A nanobody against a CBS domain protein, one mutation at a time

Our target is a CBS domain protein from the bacterial family Alteromonadaceae, and the sequence we use may be just one domain of it. The site combines helical surface with short pieces of strand and neighbouring loops, and it mixes hydrophobic, polar and charged side chains.

Here is the target: MQQLNVRHYMRAQFLSFTEEQSINEASELLTNSHQLGAPVVDAKGALIGWLSELDCVTQMLQAGYYCDQSALVKDIMRSEVLSVGPDENVLDLAKTMTDNKPKSYPVLENGKLIGLIERKAVLAALHQQQQQCFSVQ

And here is the starting binder, a nanobody of 118 residues: EVQLVESGGGLVQPGGSLTLSCAASGFTFSDYYMAWYRQAPGKKRELVAGVFRKGFAFYMDSVKGRFTISRDNAKNSVYLQMNSLRAEDTAVYYCAALDTEFDGTMYWGQGTLVTVSS

Predicted structure:
């Protein structure tokens, strides 16, 4: 029986940032990675923030036509980050995602950042569950 | 219910100063990007200044050095200090809040009129 938990649907390899990276660099990396956002970690790898694609878009549009790109990840990031555990049920996460919640969640196990689960992966889990229901003989 | 309520607009002479205030309710203020926009008669609404969650601020070129945006997350308020006002600054000023995490919903206040005239 397949487990419908975050660990099964999370990605274990993902882009993350440090506080001292520029928003210009972060925007390039997010664009190339196709991630909607990324966790911000300290030197020990601990989760300390979150930077979304929309944060970067907003900063770049608001900065206008600048020759001086001084904004850093720490200047823009959110410091209060919603997270999930790897053993949490994906169906429960899906229910919370319909209630104006983040599109991506860092996955923490014993305080350690171990993964990233995105809404697309949650959708895939729901679709797979529905396919199994229709395929049972 | 999301509400943004502007205040502080009025009539001021060129070279004068005004402070605009915006009081926010109905959402977690500290999570939002906050901004001031303005719209002069017959013109498109334009961004004046914005401020991110921790106080990092941006300004349009024509107001840089004259205007200062700030926020007080404890009071759920954002401010625009406008100095060295010019006739070109005459507009309705709107407070705006942007949720940069979710669907990018932008909330607007009703506006406060600033008139710079001798």
């Amino acid at each position: 029986m397949q487990q419908l938990n975050v660990r099964h649907y999370m990605r274990a390899q993902f882009l993350s940032f440090t506080e001292e990276q520029s928003i210009n660099e972060a925007s390039e990396l997010l664009t190339n990675s196709h991630q909607l956002g990324a966790p911000v970690v300290d030197a020990k790898g601990a989760l300390i923030g979150w930077l979304s694609e929309l944060d970067c878009v907003t900063q770049m549009l608001q900065a206008g036509y600048y020759c001086d790109q001084s904004a850093l990840v720490k200047d823009i990031m959110r410091s209060e980050v919603l997270s999930v555990g790897p053993d949490e049920n994906v169906l429960d996460l899906a229910k919370t995602m319909t209630d104006n919640k983040p599109k991506s969640y860092p996955v923490l196990e014993n305080g350690k950042l171990i993964g990233l689960i995105e809404r697309k992966a949650v959708l895939a889990a729901l679709h797979q569950q529905q396919q199994q229901c229709f395929s049972v003989q | 219910e999301v509400q943004l309520v502007e205040s502080g607009g009025g009539l001021v002479q060129p070279g004068g100063s005004l402070t605009l205030s915006c009081a926010a309710s109905g959402f977690t203020f500290s999570d939002y990007y906050m901004a001031w926009y303005r719209q002069a008669p017959g013109k498109k609404r334009e961004l004046v200044a914005g401020v991110f969650r921790k106080g990092f601020a941006f300004y349009m070129d024509s107001v840089k050095g004259r205007f200062t945006i700030s926020r007080d997350n404890a009071k759920n308020s954002v401010y625009l200090q406008m100095n060295s006002l010019r006739a070109e600054d005459t507009a309705v000023y709107y407070c705006a809040a942007l949720d940069t995490e979710f669907d990018g919903t932008m909330y607007w206040g009703q506006g406060t009129l600033v008139t710079v005239s001798s």

Residues are numbered sequentially along each chain, with no antibody numbering scheme. Every structure and every effect on binding that I describe is a computational prediction rather than a measurement. Each step makes one mutation in the current lead, the best design so far. We begin with a nanobody that cannot be placed on the target with any confidence.

The first step is E to Y at position 101, in CDR3, and the prediction is that it helps binding. The binder now takes up a defined position, with the tyrosine lying against target W50, R78, L82 and P102 and hydrogen bonding to the backbone of L82. A largely hydrophobic pocket probably suits this ring better than a charged glutamate. The variant becomes the current lead.

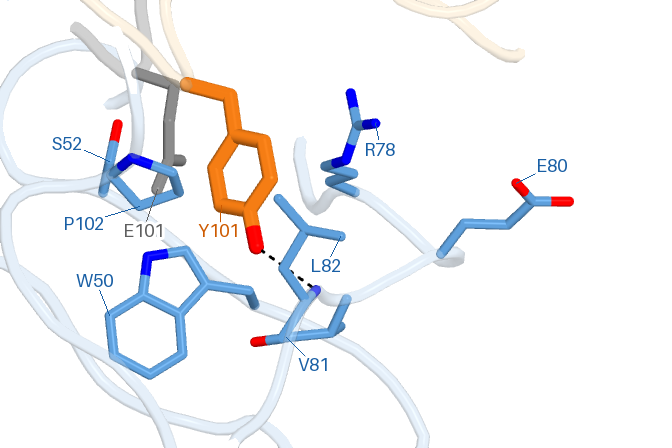
E to Y at position 101, with the old side chain in gray, the new one in orange, and target residues including W50, R78, L82 and P102 in blue. These views use one predicted model apiece and draw its polar contacts as dashes; the discussion ignores those that don't recur across predictions.

Next comes the binder carrying Y to V at position 33, in CDR1, which matches the current lead in predicted binding. The tyrosine rests against target T58 and Q62 and hydrogen bonds to Q62, whereas valine only grazes target D55. Binder L47 also loses Q62, but binder R53 no longer sits near the like charge of target R78. Those effects may cancel, and we keep the tyrosine.

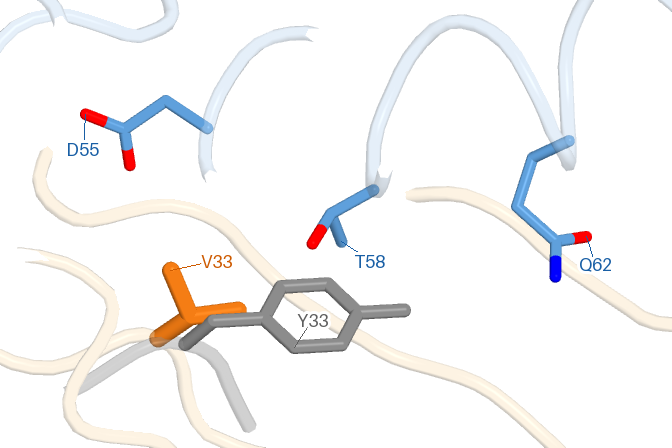
Y to V at position 33, with target D55, T58 and Q62.

When we set F to Y at position 56, in CDR2, against the current lead, computed binding is indistinguishable. Both rings lie against target A71 and D75, and tyrosine also reaches I76. The extra contact brings no evident benefit, so phenylalanine stays.

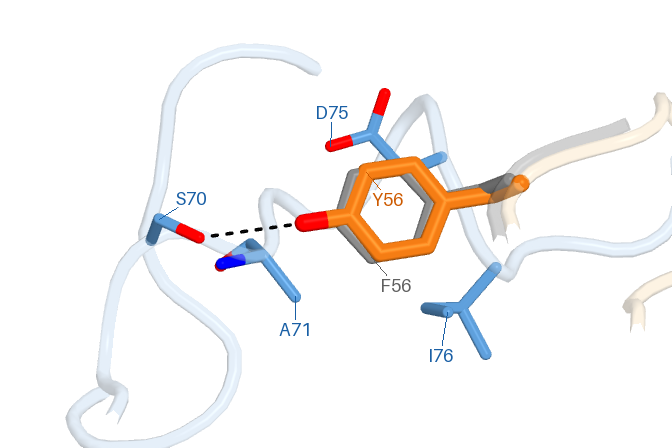
F to Y at position 56, beside target A71, D75 and I76.

For F to N at position 58, also in CDR2, the predicted effect on binding is stabilizing. Phenylalanine leans on target Q59 and Q62. Asparagine keeps the contact with Q62 and forms a hydrogen bond to Q59. An amide can both donate and accept hydrogen bonds, which plausibly makes it a better partner for these glutamines. We carry N58 forward.

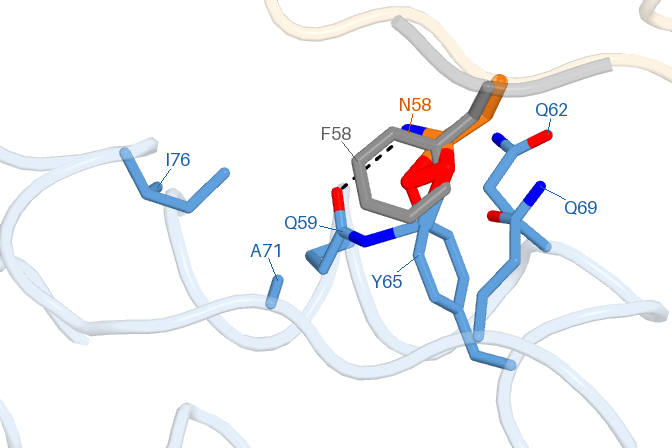
F to N at position 58, with target residues including Q59 and Q62.

Now take D to W at position 31, in CDR1, which seems not to matter for predicted binding. Aspartate makes a salt bridge with target R78, while tryptophan instead touches target E80 and hydrogen bonds to it. That looks like an even trade, and the lead is unchanged.

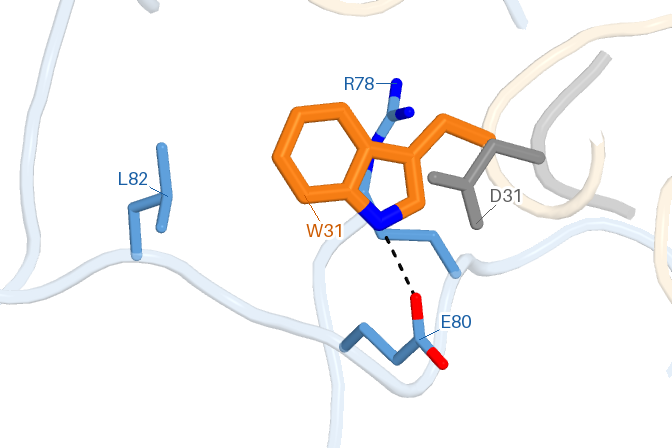
D to W at position 31, with target R78, E80 and L82.

The binder with F to L at position 52, in CDR2, falls far short of the current lead in predicted binding. Phenylalanine nestles against target T58, Q59 and I76. With leucine there is no longer a reliable placement of the binder, so we have no new contacts to inspect. Leucine is hydrophobic too, which suggests that the size and flat shape of the ring matter here. F52 stays.

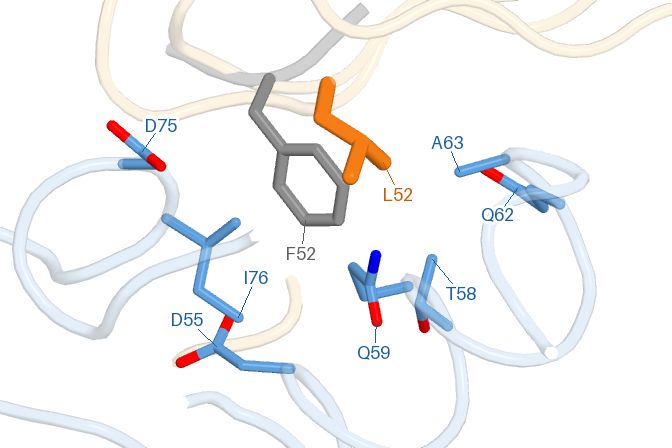
F to L at position 52, with target residues including T58, Q59 and I76.

We return to F to Y at position 56, now with N58 in place, and modelled binding is again level with the current lead. Either ring contacts target A71, D75 and I76. Binder N58 gains a hydrogen bond to target Q62, and binder M60 meets target Y66, without shifting the outcome. We keep phenylalanine.

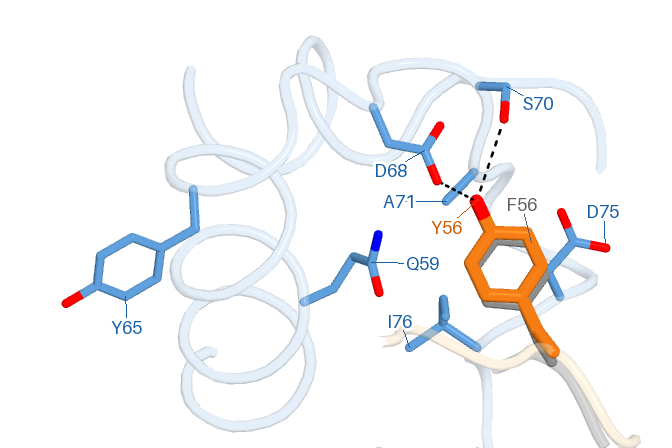
F to Y at position 56, with target residues including Q59, A71, D75 and I76.

The next mutation is F to V at position 102, in CDR3, and it is predicted to stabilize the complex. Phenylalanine touches target L82, K101 and P102, and valine exchanges L82 for N100. Meanwhile binder L98 comes against target L54, and binder D103 forms a salt bridge with target K103. The smaller side chain may let the loop settle more comfortably. V102 joins Y101 and N58 in the lead.

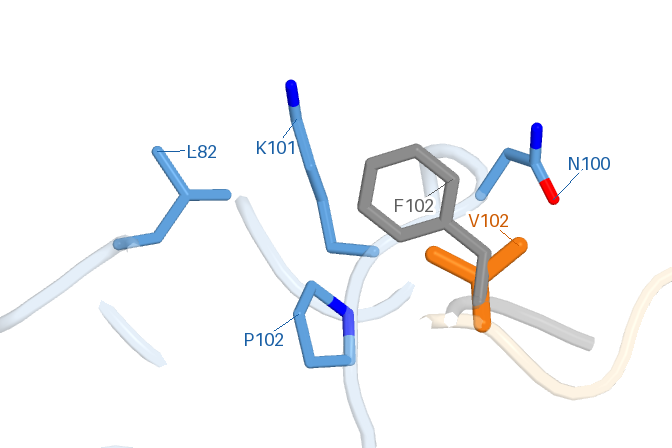
F to V at position 102, with target L82, N100, K101 and P102.

At the same spot, V to H at position 102 seems to hurt predicted binding. Histidine touches the same target residues as valine, but binder L98 loses target L54 and the salt bridge from binder D103 disappears. Both rings tried here do worse than valine, so bulk may disturb the surrounding loop. Valine stays.

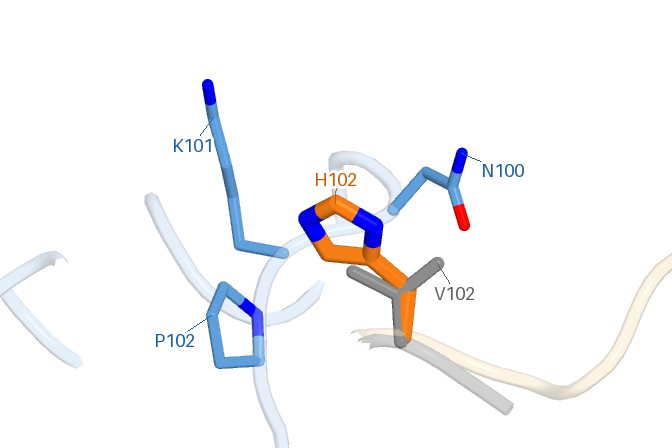
V to H at position 102, with target N100, K101 and P102.

Here is the binder carrying Y to F at position 101, which underperforms the current lead in computed binding by a wide margin. The ring still meets target W50, R78 and P102, but both the contact with L82 and the hydrogen bond to its backbone are gone. Elsewhere, binder D31 and R53 draw away from target R78, and binder L98 from target L54. Only a hydroxyl has been removed, so I infer that its hydrogen bond helps hold the whole arrangement in place. We keep tyrosine.

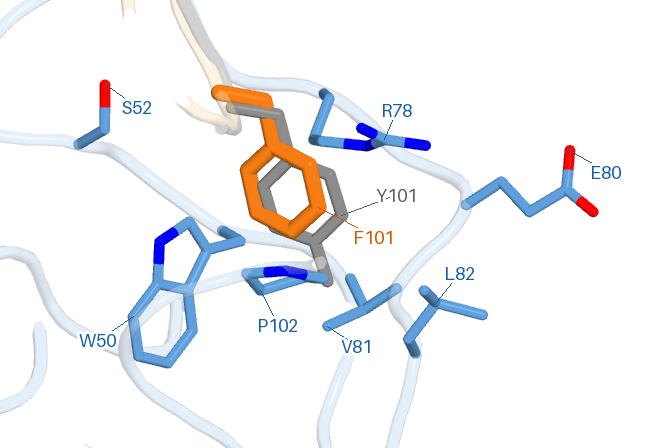
Y to F at position 101, with target residues including W50, R78, L82 and P102.

Compare L to E at position 98, in CDR3, with the current lead, and its predicted binding is inferior. Leucine's hydrophobic contact with target L54 gives way to a hydrogen bond with target T58, and binder D103 loses its salt bridge. Binder Y33, R53 and F56 gain contacts with target Q62, M77 and Q59 respectively, but these do not compensate. Taking a carboxylate partly out of water may cost more than the hydrogen bond returns. Leucine remains.

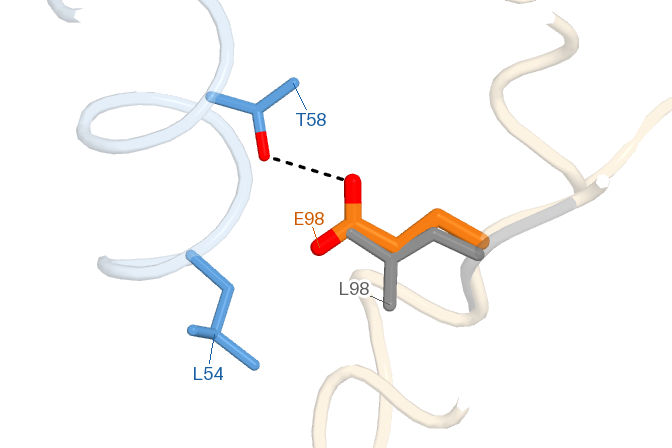
L to E at position 98, with target L54 and T58.

For D to M at position 103, in the same loop, the computed verdict is destabilizing. Aspartate lies against target L54 and K103 and pairs with the lysine's charge, while methionine merely brushes target N100. Binder Y33 gains contact with target Q62, but binder L98 and Y101 slip away from close contact with target L54 and L82. Aspartate probably helps seat this loop, and it stays.

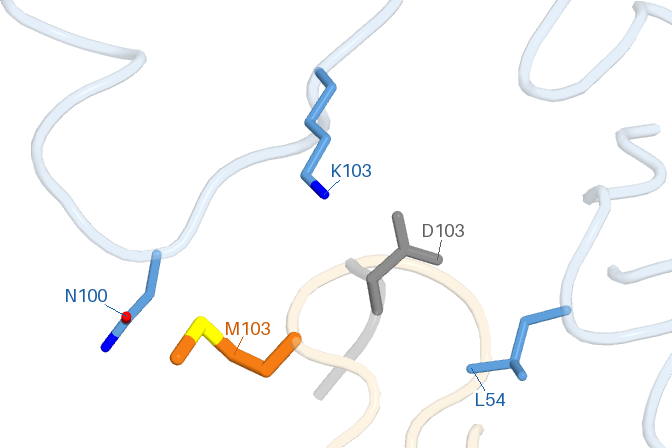
D to M at position 103, with target L54, N100 and K103.

Back in CDR1, Y to W at position 33 appears to make no difference to modelled binding. Tryptophan keeps the contact with target T58 and gives up the hydrogen bond to target Q62, which suggests that this bond is worth little. The lead is unchanged.

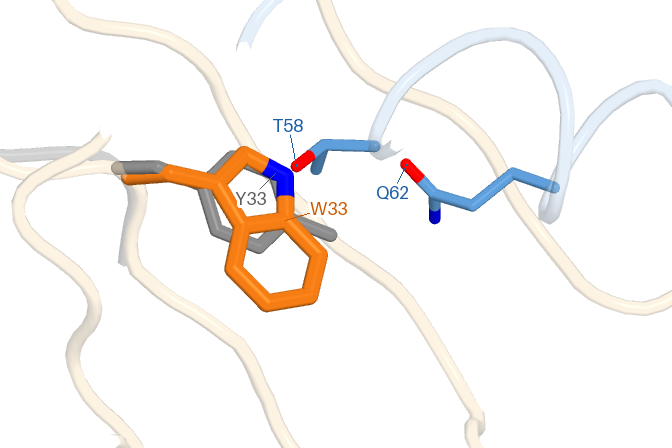
Y to W at position 33, with target T58 and Q62.

We revisit Y to V at position 33, and this time the binder outperforms the current lead in predicted binding. Tyrosine touches target T58 and hydrogen bonds to Q62, while valine only skims them. Binder F56 gains target Q59, and binder L98 shifts from target L54 to T58. Binder V102 loses target P102, and the salt bridge from binder D103 goes too, so that bridge is evidently dispensable here.

These contacts do not clearly explain the gain, though a small residue may leave its neighbours room to adjust. The same mutation was neutral before N58 and V102 arrived, so its value seems to depend on the rest of the binder. We carry V33 forward.

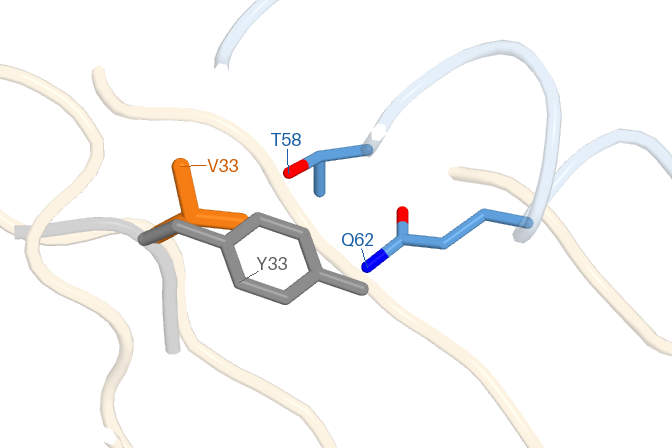
Y to V at position 33, with target T58 and Q62.

Set against this new lead, R to Y at position 53, in CDR2, gives about the same predicted binding. Arginine forms a salt bridge with target D55 and a hydrogen bond to the backbone of target I76, but lies against the positive target R78. Tyrosine hydrogen bonds to D55 and spreads across I76, M77 and R78, while binder K54 gains a hydrogen bond to target S79. Broader contact and less repulsion may offset the lost salt bridge. We keep arginine.

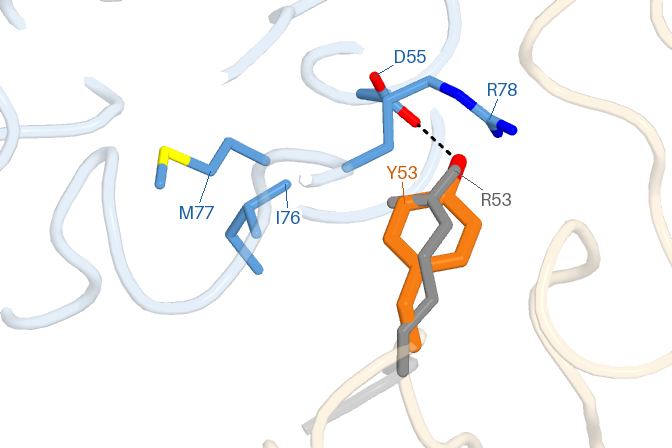
R to Y at position 53, with target D55, I76, M77 and R78.

With G to Y at position 50, in CDR2, the predicted effect is strongly destabilizing. Glycine scarcely reaches target Q62. Tyrosine contacts target T58, but binder F56 loses target Q59, and binder N58 loses its hydrogen bond to Q62. The likely reading is that a large ring crowds its neighbours off the helix. Glycine stays.

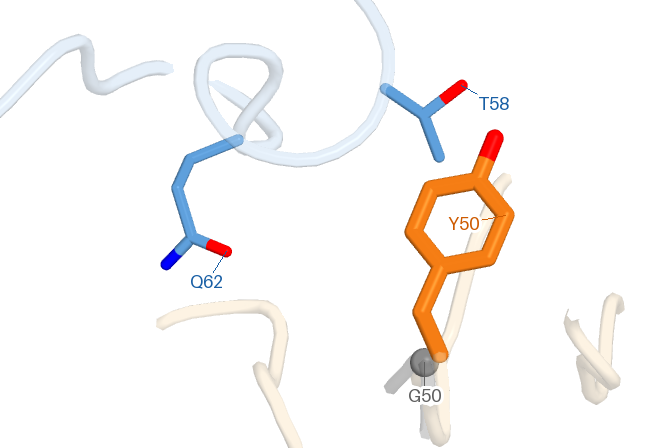
G to Y at position 50, with target T58 and Q62.

Then R to S at position 53 is predicted to weaken binding. Serine gives up arginine's interactions with target D55, I76 and R78 for a glancing contact with M77, although binder V33 moves closer to target T58. Since tyrosine does as well as arginine, reach seems to count for more here than positive charge. Arginine remains.

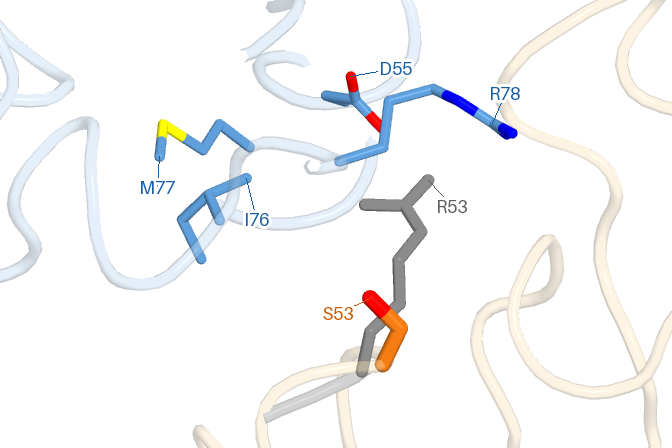
R to S at position 53, with target D55, I76, M77 and R78.

The binder carrying D to A at position 31 equals the current lead in computed binding. Alanine loses the salt bridge with target R78 and hardly reaches that residue, while binder K54 picks up a hydrogen bond to target S79. As with tryptophan, the bridge appears replaceable. The lead keeps D31.

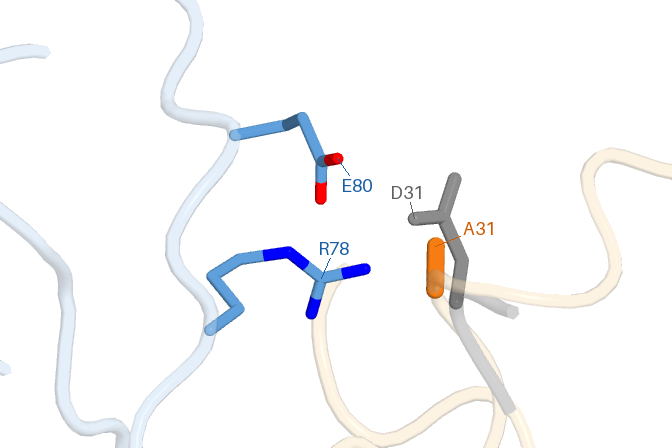
D to A at position 31, with target R78 and E80.

The best design overall therefore carries Y to V at position 33, F to N at position 58, E to Y at position 101 and F to V at position 102. Its predicted binding is far better than that of the start, and its interface is modelled with confidence.

Here is its sequence: EVQLVESGGGLVQPGGSLTLSCAASGFTFSDYVMAWYRQAPGKKRELVAGVFRKGFANYMDSVKGRFTISRDNAKNSVYLQMNSLRAEDTAVYYCAALDTYVDGTMYWGQGTLVTVSS

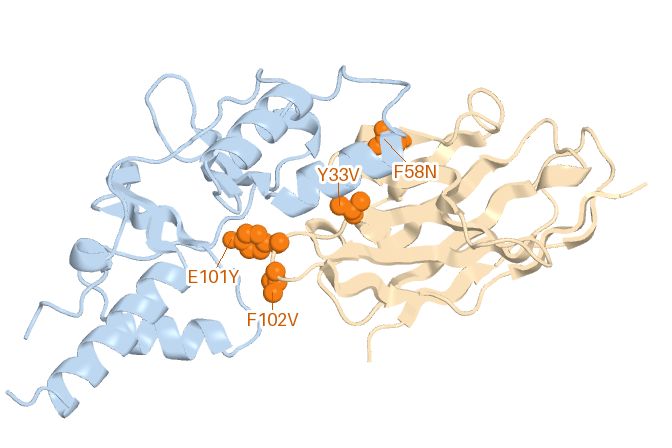
The whole final complex, with the target in pale blue, the binder in pale orange, and the side chains that differ from the start as orange spheres.

So what does this target want from a binder? Above all, the predictions favor aromatic anchors at binder positions 52 and 101: a phenylalanine against target T58, Q59 and I76, and a tyrosine among target W50, R78, L82 and P102, bonded to the backbone of L82. Around them, they favor asparagine at binder position 58 facing target Q59 and Q62, and arginine or tyrosine at 53 to reach target D55. In CDR3 they prefer leucine at 98 and aspartate at 103. Binder T100 also hydrogen bonds to target S52 and D55, though no step tests its importance.

The predictions also favor small side chains at several binder positions, with glycine at 50, valine at 102 and, in this setting, valine at 33. Position 31 tolerates both replacements tried, and 56 accepts either phenylalanine or tyrosine. They argue against a ring at 102, a negative charge at 98, methionine at 103 and a short side chain at 53, and most strongly against adding bulk at 50, giving up the ring at 52 or removing the hydroxyl at 101.